User: How does a nanobody grip a site made mostly of loops, where a few hydrophobic side chains lie among asparagines, serines and aspartates? The target is a WG repeat protein from Commensalibacter.

Target sequence: MKISYIVACLMVGFTMSNTVLAQPNYVSPAAPNSNQVGTTITKVDKQGYIFNSSGVCIARIDKNGNIFDGNIRNLGRIYKNGYSYNAKNDNLGHVDKKGNIFTDYNVLLGKVDKNGEVYNSNNVKVGQVDKSRKPTALFLLLPESSLFSQ

Starting nanobody: QVQLVETGGGLVQAGGSLRLSCAASGSTFSSYIMGWFRQAPGKEREFVATINWSGTNTYYADSVKGRFTISRDNGKNMVYLQMHSLKPEDTAIYYCAAIDPSGGFGFYIKYYWGQGTQVTVSS

Structure prediction before any mutation:
Amino acid sequence: MKISYIVACLMVGFTMSNTVLAQPNYVSPAAPNSNQVGTTITKVDKQGYIFNSSGVCIARIDKNGNIFDGNIRNLGRIYKNGYSYNAKNDNLGHVDKKGNIFTDYNVLLGKVDKNGEVYNSNNVKVGQVDKSRKPTALFLLLPESSLFSQ
Amino acid sequence: QVQLVETGGGLVQAGGSLRLSCAASGSTFSSYIMGWFRQAPGKEREFVATINWSGTNTYYADSVKGRFTISRDNGKNMVYLQMHSLKPEDTAIYYCAAIDPSGGFGFYIKYYWGQGTQVTVSS
């Protein structure tokens, strides 16, 4: 098993209240079928690690805004101007300076507030991004499942 | 798997008003973001207005703010665009759209489009 980015994501599976400190853990791709590991993104942390609704780290963002999955497949790019693109360079949408989140056709999908909390267009909270990474909020509102499934 | 049919287009004088209607049939209308788009000859389709599931959150293109109002009636599966103070530059084919942010793949949004209705604003 080659694990350079998967090791970096292993911290997601533990909390301080239940933690065996320094335990070497891997994200299991063969988790029991009670929870299919989904690609619905609910969190992006300060370091650019991307987590699904089960708390599993499924991707990361490098310092240049490139998004990689656990197999080091480039999934797209996020620019500091708020625009994001997939690996084929198609426009996926953008986040404006007020935190409004739009599709590639400028349809309002939702918003991200000053604390990085992400809401859909019905004002239902769908997750959280680090406040320094508000452009990543778009990916919490896009359909993403097929790009992350193995 | 929603079908959309626009009505209410026509010819109107500048400064006039027109109301477009969009009837939805098929699967769950109430789960879609609904919108209006328009396309003038030789131009790309552009955003006009959107409205969320419950009708409580609307957003407008700057070019139509204060003149156009989007609304929806989930009991009748209808979306409306009330247009006031119409200008010749509003001339276009107007399309109703249903947007399912969960109904795509690979980060692509699934859009369902109507056939369009022509609006012509004479000077």

Model: It has to cover the nonpolar patches while offering hydrogen bonds to the polar groups it takes out of water. All structures and binding effects here are computed, not measured. Numbering runs sequentially along each chain, without an antibody scheme, and each trial mutates the baseline, meaning the best design so far.

User: Trial 1 makes I33D in CDR1, with F105V and Y108S in CDR3. What happens?

Model: Binder I33 rests against target S121, F105 grazes target P143 and S146, and Y108 hydrogen-bonds to target N86 and D90. The set is predicted to weaken binding and is dropped. No reliable pose emerges; burying a charge or shortening the tyrosine could be responsible.

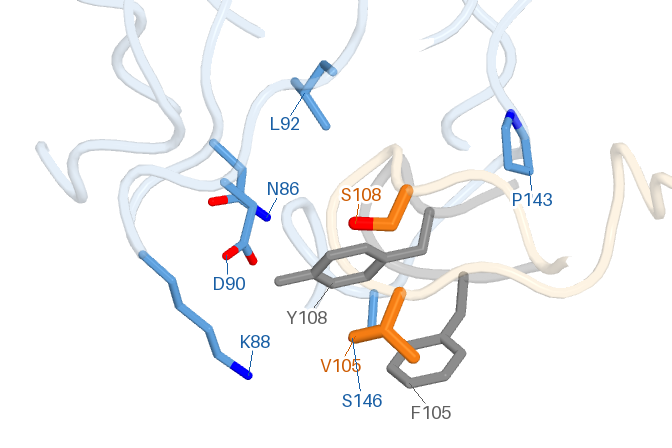
Y108S and F105V near target N86, D90, P143 and S146, with old side chains gray, new ones orange and target residues blue. The close-ups each come from a single predicted structure, whose polar contacts are dashed; some don't hold up in repeat predictions, and the text doesn't count them.

User: Trial 2 combines W53E in CDR2 with P101A and I109T in CDR3.

Model: Binder W53 lies against target N122, P101 skims target L109 and L141 to P143, and I109 contacts target T103, L142 and P143. Computed binding goes down, so the baseline stays. The variant cannot be placed with confidence, but all three mutations remove nonpolar surface, which may matter.

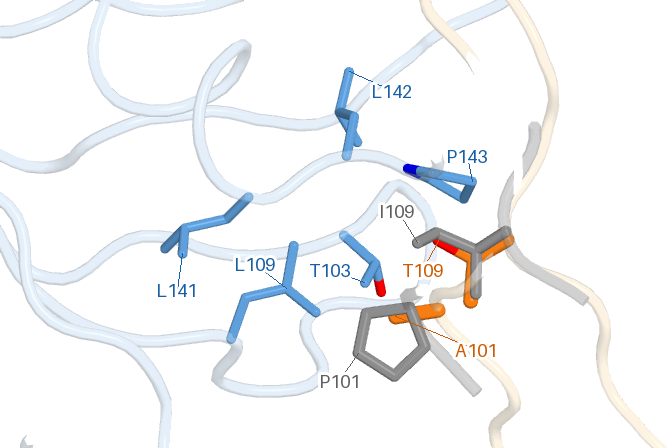
I109T and P101A beside target T103, L109, L142 and P143.

User: What about trial 3, with N57G in CDR2 and Y108R and Y111A in CDR3?

Model: All three original residues make hydrogen bonds: N57 to the target S121 backbone, Y108 to target N86 and D90, and Y111 to target T103 and D104. Y111 also leans on target Y105. The predicted effect is negative, and nothing is kept. Without a dependable pose, the loss of those bonds is only a plausible cause.

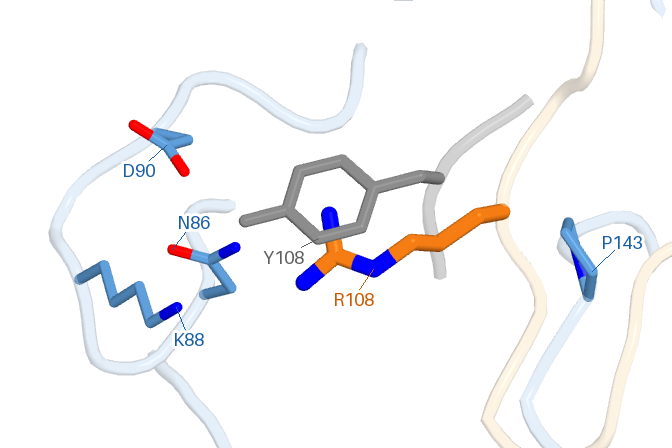
Y108R, overlaid on the earlier design's pose, near target N86, K88, D90 and P143.

User: Trial 4 makes W53Q and Y59W in CDR2, and F107I in CDR3.

Model: Binder W53 touches target N122, and Y59 covers target F102 and L108. F107 sits among target L92, F139, L142, E144 and L147, with a backbone hydrogen bond to target P143. Computed binding goes up, and this becomes the baseline.

Q53 keeps the contact with target N122 and adds a hydrogen bond to target S121, while W59 spans target N100, F102 and L108. I107 gives up the phenylalanine's contacts for a backbone bond to target S146, and binder N57 loses its bond. An amide suited to the polar loop and a broader ring may outweigh those losses, though no mutation is isolated.

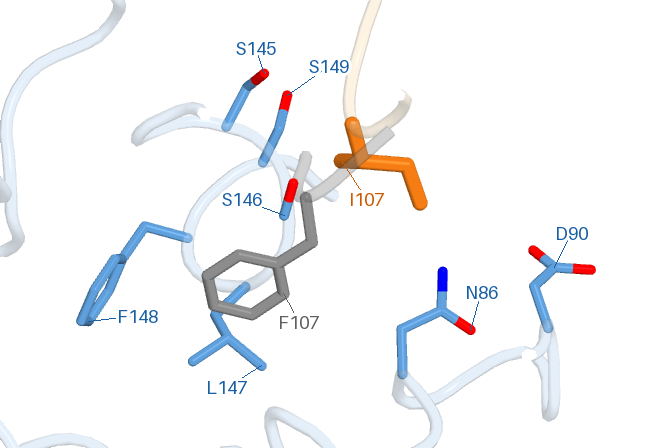
F107I with target N86, D90 and S145 through S149.

User: Trial 5 tries Q53F, P101K and, also in CDR3, G106S.

Model: Binder Q53 bonds to target S121, P101 brushes target L109, L141 and P143, and the G106 backbone bonds to target S145. The predicted effect is strongly negative, so the set is discarded. No trustworthy pose results. Losing the amide or placing a charge near leucines might explain it.

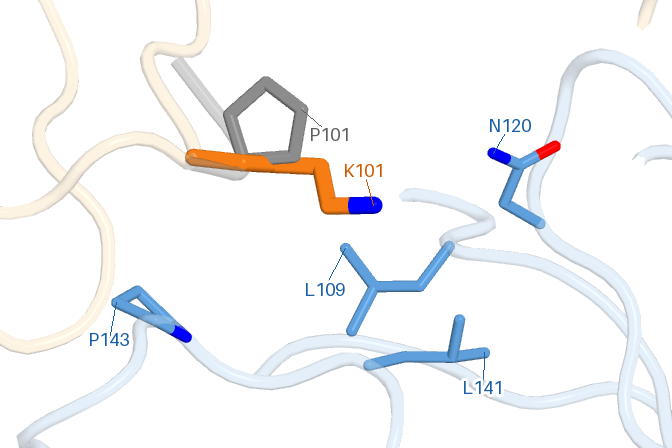
P101K near target L109, N120, L141 and P143.

User: How does trial 6, I107V with I109F, fare?

Model: Binder I107 bonds through its backbone to target S146, and I109 nestles against target T103, L109, L142 and P143. The pair is predicted to weaken binding greatly and is not kept. Its placement is uncertain, and the contacts do not explain such a large loss from two hydrophobic swaps.

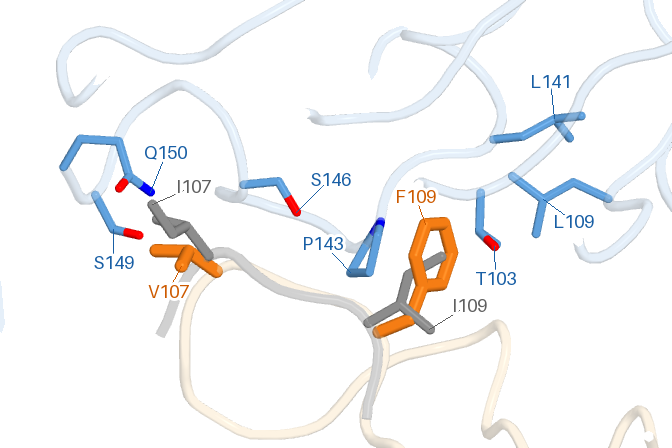
I109F and I107V with target T103, L109, P143 and S146.

User: Trial 7 brings N57T, G106P and Y111W.

Model: Binder N57 now only grazes target L108 and S121, while G106 bonds to target S145 and Y111 to target T103 and D104. Computed binding goes down sharply, leaving the baseline in place. There is no convincing pose, but proline restricts the backbone and tryptophan lacks tyrosine's hydroxyl, and either could disturb CDR3.

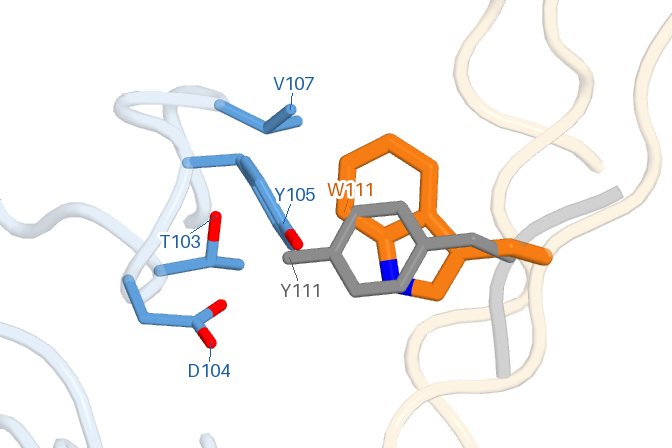
Y111W beside target T103, D104, Y105 and V107.

User: Trial 8 changes two CDR2 neighbours, with N52V and Q53P.

Model: Both original amides hydrogen-bond to target S121, N52 to its backbone. These mutations are predicted to weaken binding severely and are set aside. The bound arrangement is unresolved, though neither new side chain can hydrogen-bond, and proline may reshape the loop.

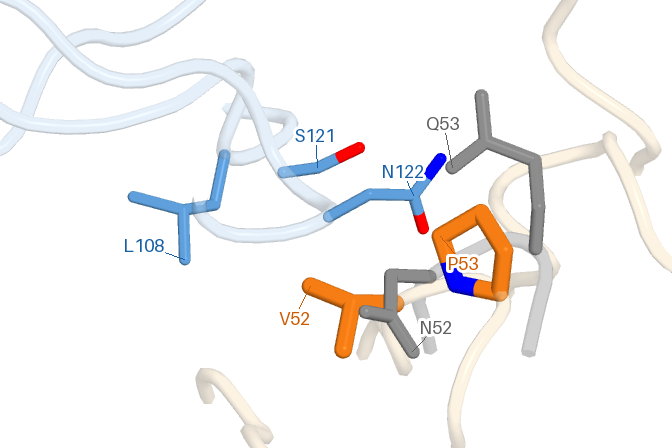
N52V and Q53P near target L108, S121 and N122.

User: And trial 9, G103R with Y111S, both in CDR3?

Model: Binder G103 lightly touches target P143, and Y111 engages target T103, D104 and Y105. The predicted effect is large and negative, so the baseline holds. No clear pose is available. Serine is probably too short to replace tyrosine, and arginine may crowd the space around the glycine.

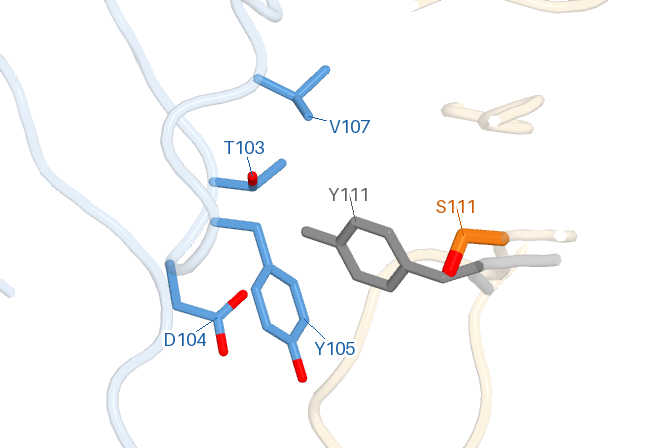
Y111S with target T103, D104, Y105 and V107.

User: Trial 10 is I33P alone.

Model: In this baseline, binder I33 makes only glancing contact with target V107, L108, L109 and S121. Computed binding goes down steeply, and isoleucine stays. The variant has no reliable placement. Since there is little contact to lose, proline may be distorting the backbone at the end of CDR1.

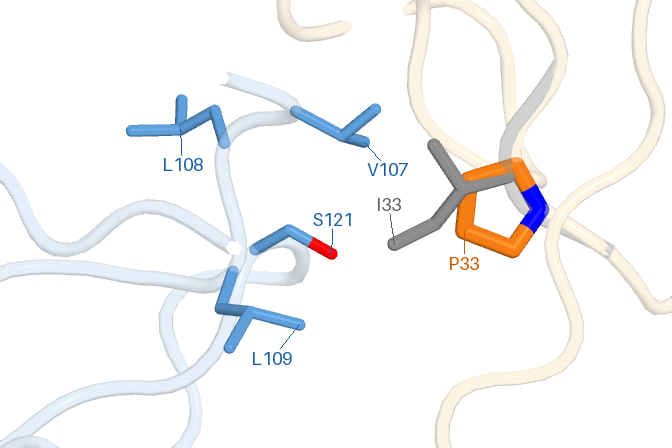
I33P near target V107, L108, L109 and S121.

User: Trial 11 pairs G106D with Y111F.

Model: The binder G106 backbone bonds to target S145, and Y111 bonds to target T103 and D104. The pair is predicted to weaken binding greatly and is dropped, with no dependable pose. Phenylalanine keeps the ring but lacks the hydroxyl, suggesting that group matters, although the new aspartate could also be responsible.

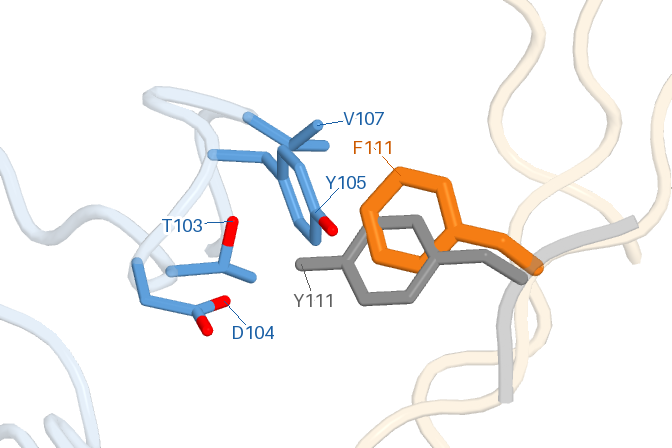
Y111F beside target T103, D104 and Y105.

User: What comes of N52W and P101T in trial 12?

Model: Binder N52 touches target S121 and bonds to its backbone, while P101 skims target L109, L141 and P143. The pair is predicted to strengthen binding, and both enter the baseline.

W52 hydrogen-bonds to the target L108 backbone and spreads across target L108 through K111, S121 and N123. T101 just reaches target L109. Binder I33 settles against target V107 and S121, while Y111 loses its bond to target D104. The indole, offering a broad face and an NH donor, is the likelier contributor, but it is not tested alone.

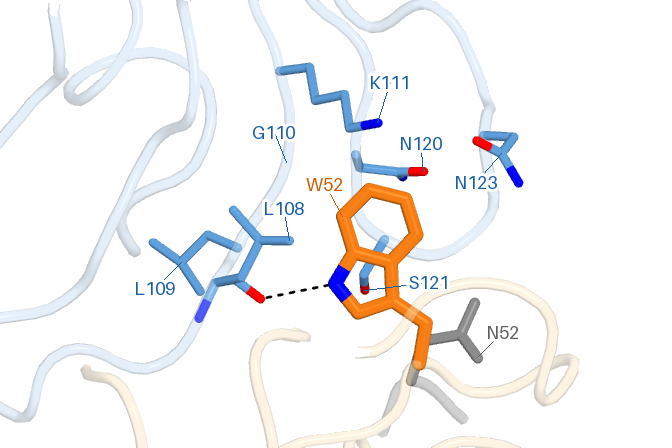
N52W among target L108 through K111, S121 and N123.

User: Trial 13 makes G106N, Y108W and I109F.

Model: Binder G106 now grazes target S145, Y108 grazes target P143 and S145, and I109 rests on target L109 and P143. Computed binding is about the same, so the baseline is unchanged.

The backbones of binder N106 and I107 bond to target S145 and S146 respectively. W108 meets target D90 and L92, and F109 covers target T103, L109, L142 and P143. The added contacts bring no clear gain. Still, I109F is tolerated here, so the loss in trial 6 may reflect its partner mutation or that earlier baseline.

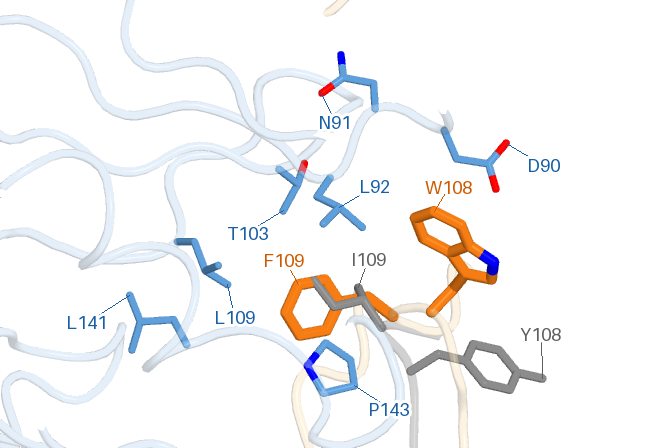
I109F and Y108W with target D90, L92, T103, L109 and P143.

User: Trial 14 combines I109T and Y111E.

Model: Binder I109 contacts target L109 and P143, while Y111 bonds to target T103 and lies against target Y105. The predicted effect is heavily negative, and neither is kept. The pose is uncertain, but both mutations shed nonpolar surface, and glutamate may be repelled by target D104.

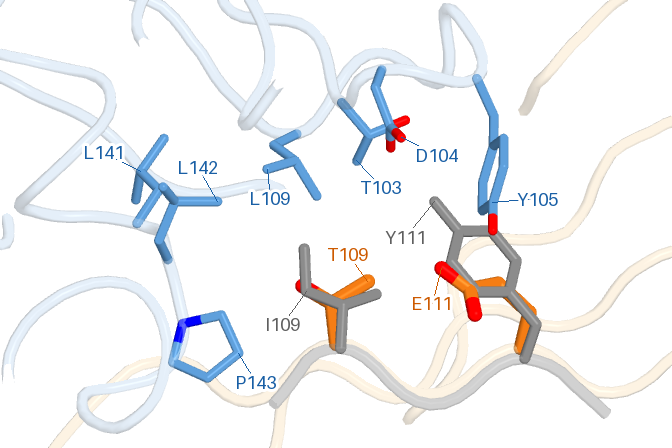
Y111E and I109T near target T103, D104, Y105, L109 and P143.

User: Trial 15 is a single CDR3 mutation, I99V.

Model: Binder I99 sits against target V107. Computed binding goes up, and V99 joins the baseline. Valine keeps that contact, binder Y111 regains its bond to target D104, and binder T50 loses its contact with target V107. Removing one carbon may let the neighbouring residues seat better.

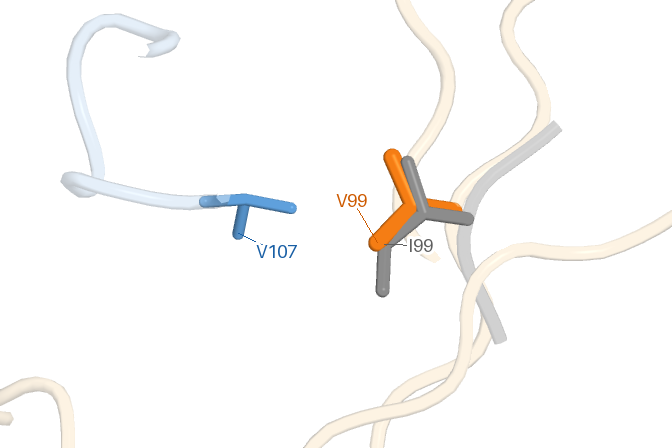
I99V beside target V107.

User: What does G106S do by itself, in trial 16?

Model: Binder G106 only brushes target S145. The predicted effect is roughly neutral, and glycine stays. Serine makes the same faint contact, while binder Y108 no longer rests on target S145 and S146. This tolerance hints that the other mutations drive the loss in trial 5, though the baseline differs.

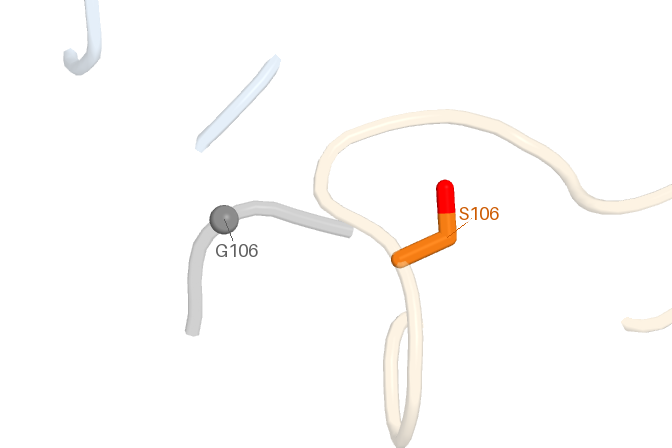
G106S, with the old binder overlaid on the new pose and no target residue close enough to draw.

User: Trial 17 makes T101A and F105Y.

Model: Binder T101 now lies against target L109, and F105 has no consistent target contact. Computed binding hardly moves, so neither is adopted. A101 skims target L109 and P143, and the new tyrosine finds no steady partner. Binder I107 gains contact with target S145 as Y108 loses its hold on target S145 and S146. Both mutated positions seem peripheral.

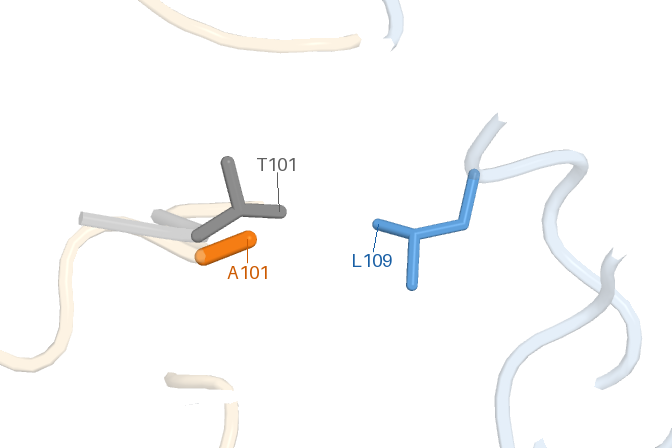
T101A near target L109.

User: And T101A alone, in trial 18?

Model: The binder's threonine again starts against target L109. The mutation is predicted to leave binding about the same and is not kept. A101 grazes target L109, L141 and P143. Binder T50 gains contact with target L108, while binder I109 loses contact with target L109. The threonine hydroxyl appears dispensable.

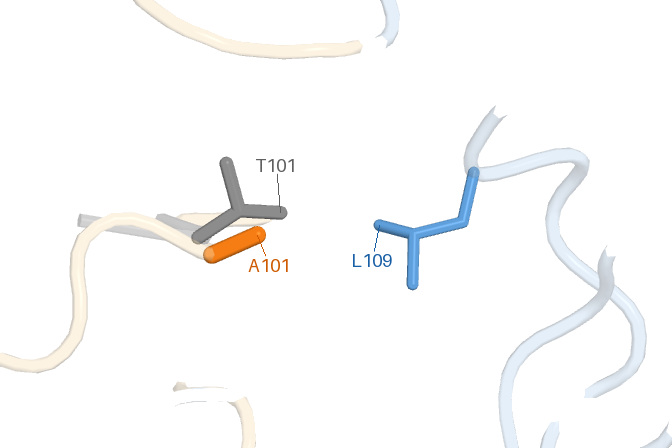
T101A beside target L109.

User: Which design is best overall?

Model: The baseline from trial 15, carrying N52W, W53Q, Y59W, I99V, P101T and F107I. Its predicted binding is far stronger than the starting design's, and its interface is modelled with moderate confidence.

Final nanobody: QVQLVETGGGLVQAGGSLRLSCAASGSTFSSYIMGWFRQAPGKEREFVATIWQSGTNTWYADSVKGRFTISRDNGKNMVYLQMHSLKPEDTAIYYCAAVDTSGGFGIYIKYYWGQGTQVTVSS

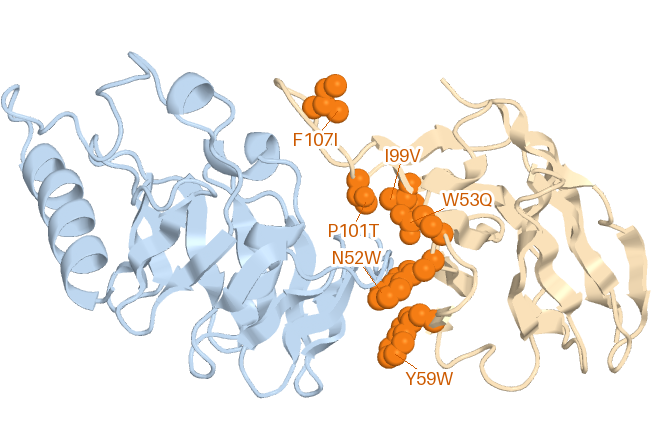
The whole final complex, with the target pale blue, the binder pale orange and side chains that differ from the start as orange spheres.

User: So what does this target want from a binder?

Model: The predictions favor aromatic side chains, especially ones that can also hydrogen-bond, along target N100 to K111. Binder W52 covers target L108 through K111, W59 covers target F102 and L108, and Y111 joins target T103, D104 and Y105. Framework residues F37 and F47 add contacts with target Y105 through V107.

Around these, they favor a polar amide at binder position 53 facing target S121, valine over isoleucine at 99 against target V107, and a hydrophobic residue at 109 against target L142 and P143. Of those preferences, only the valine is isolated by a single mutation. Binder positions 101, 105 and 106 accept modest changes without predicted gain.

They disfavor proline at binder position 33, and sets that put proline at 53 or 106 or introduce charged side chains at the interface. Every variant replacing Y111 also loses computed binding, always alongside other mutations, so keeping both its ring and its hydroxyl is the safer choice.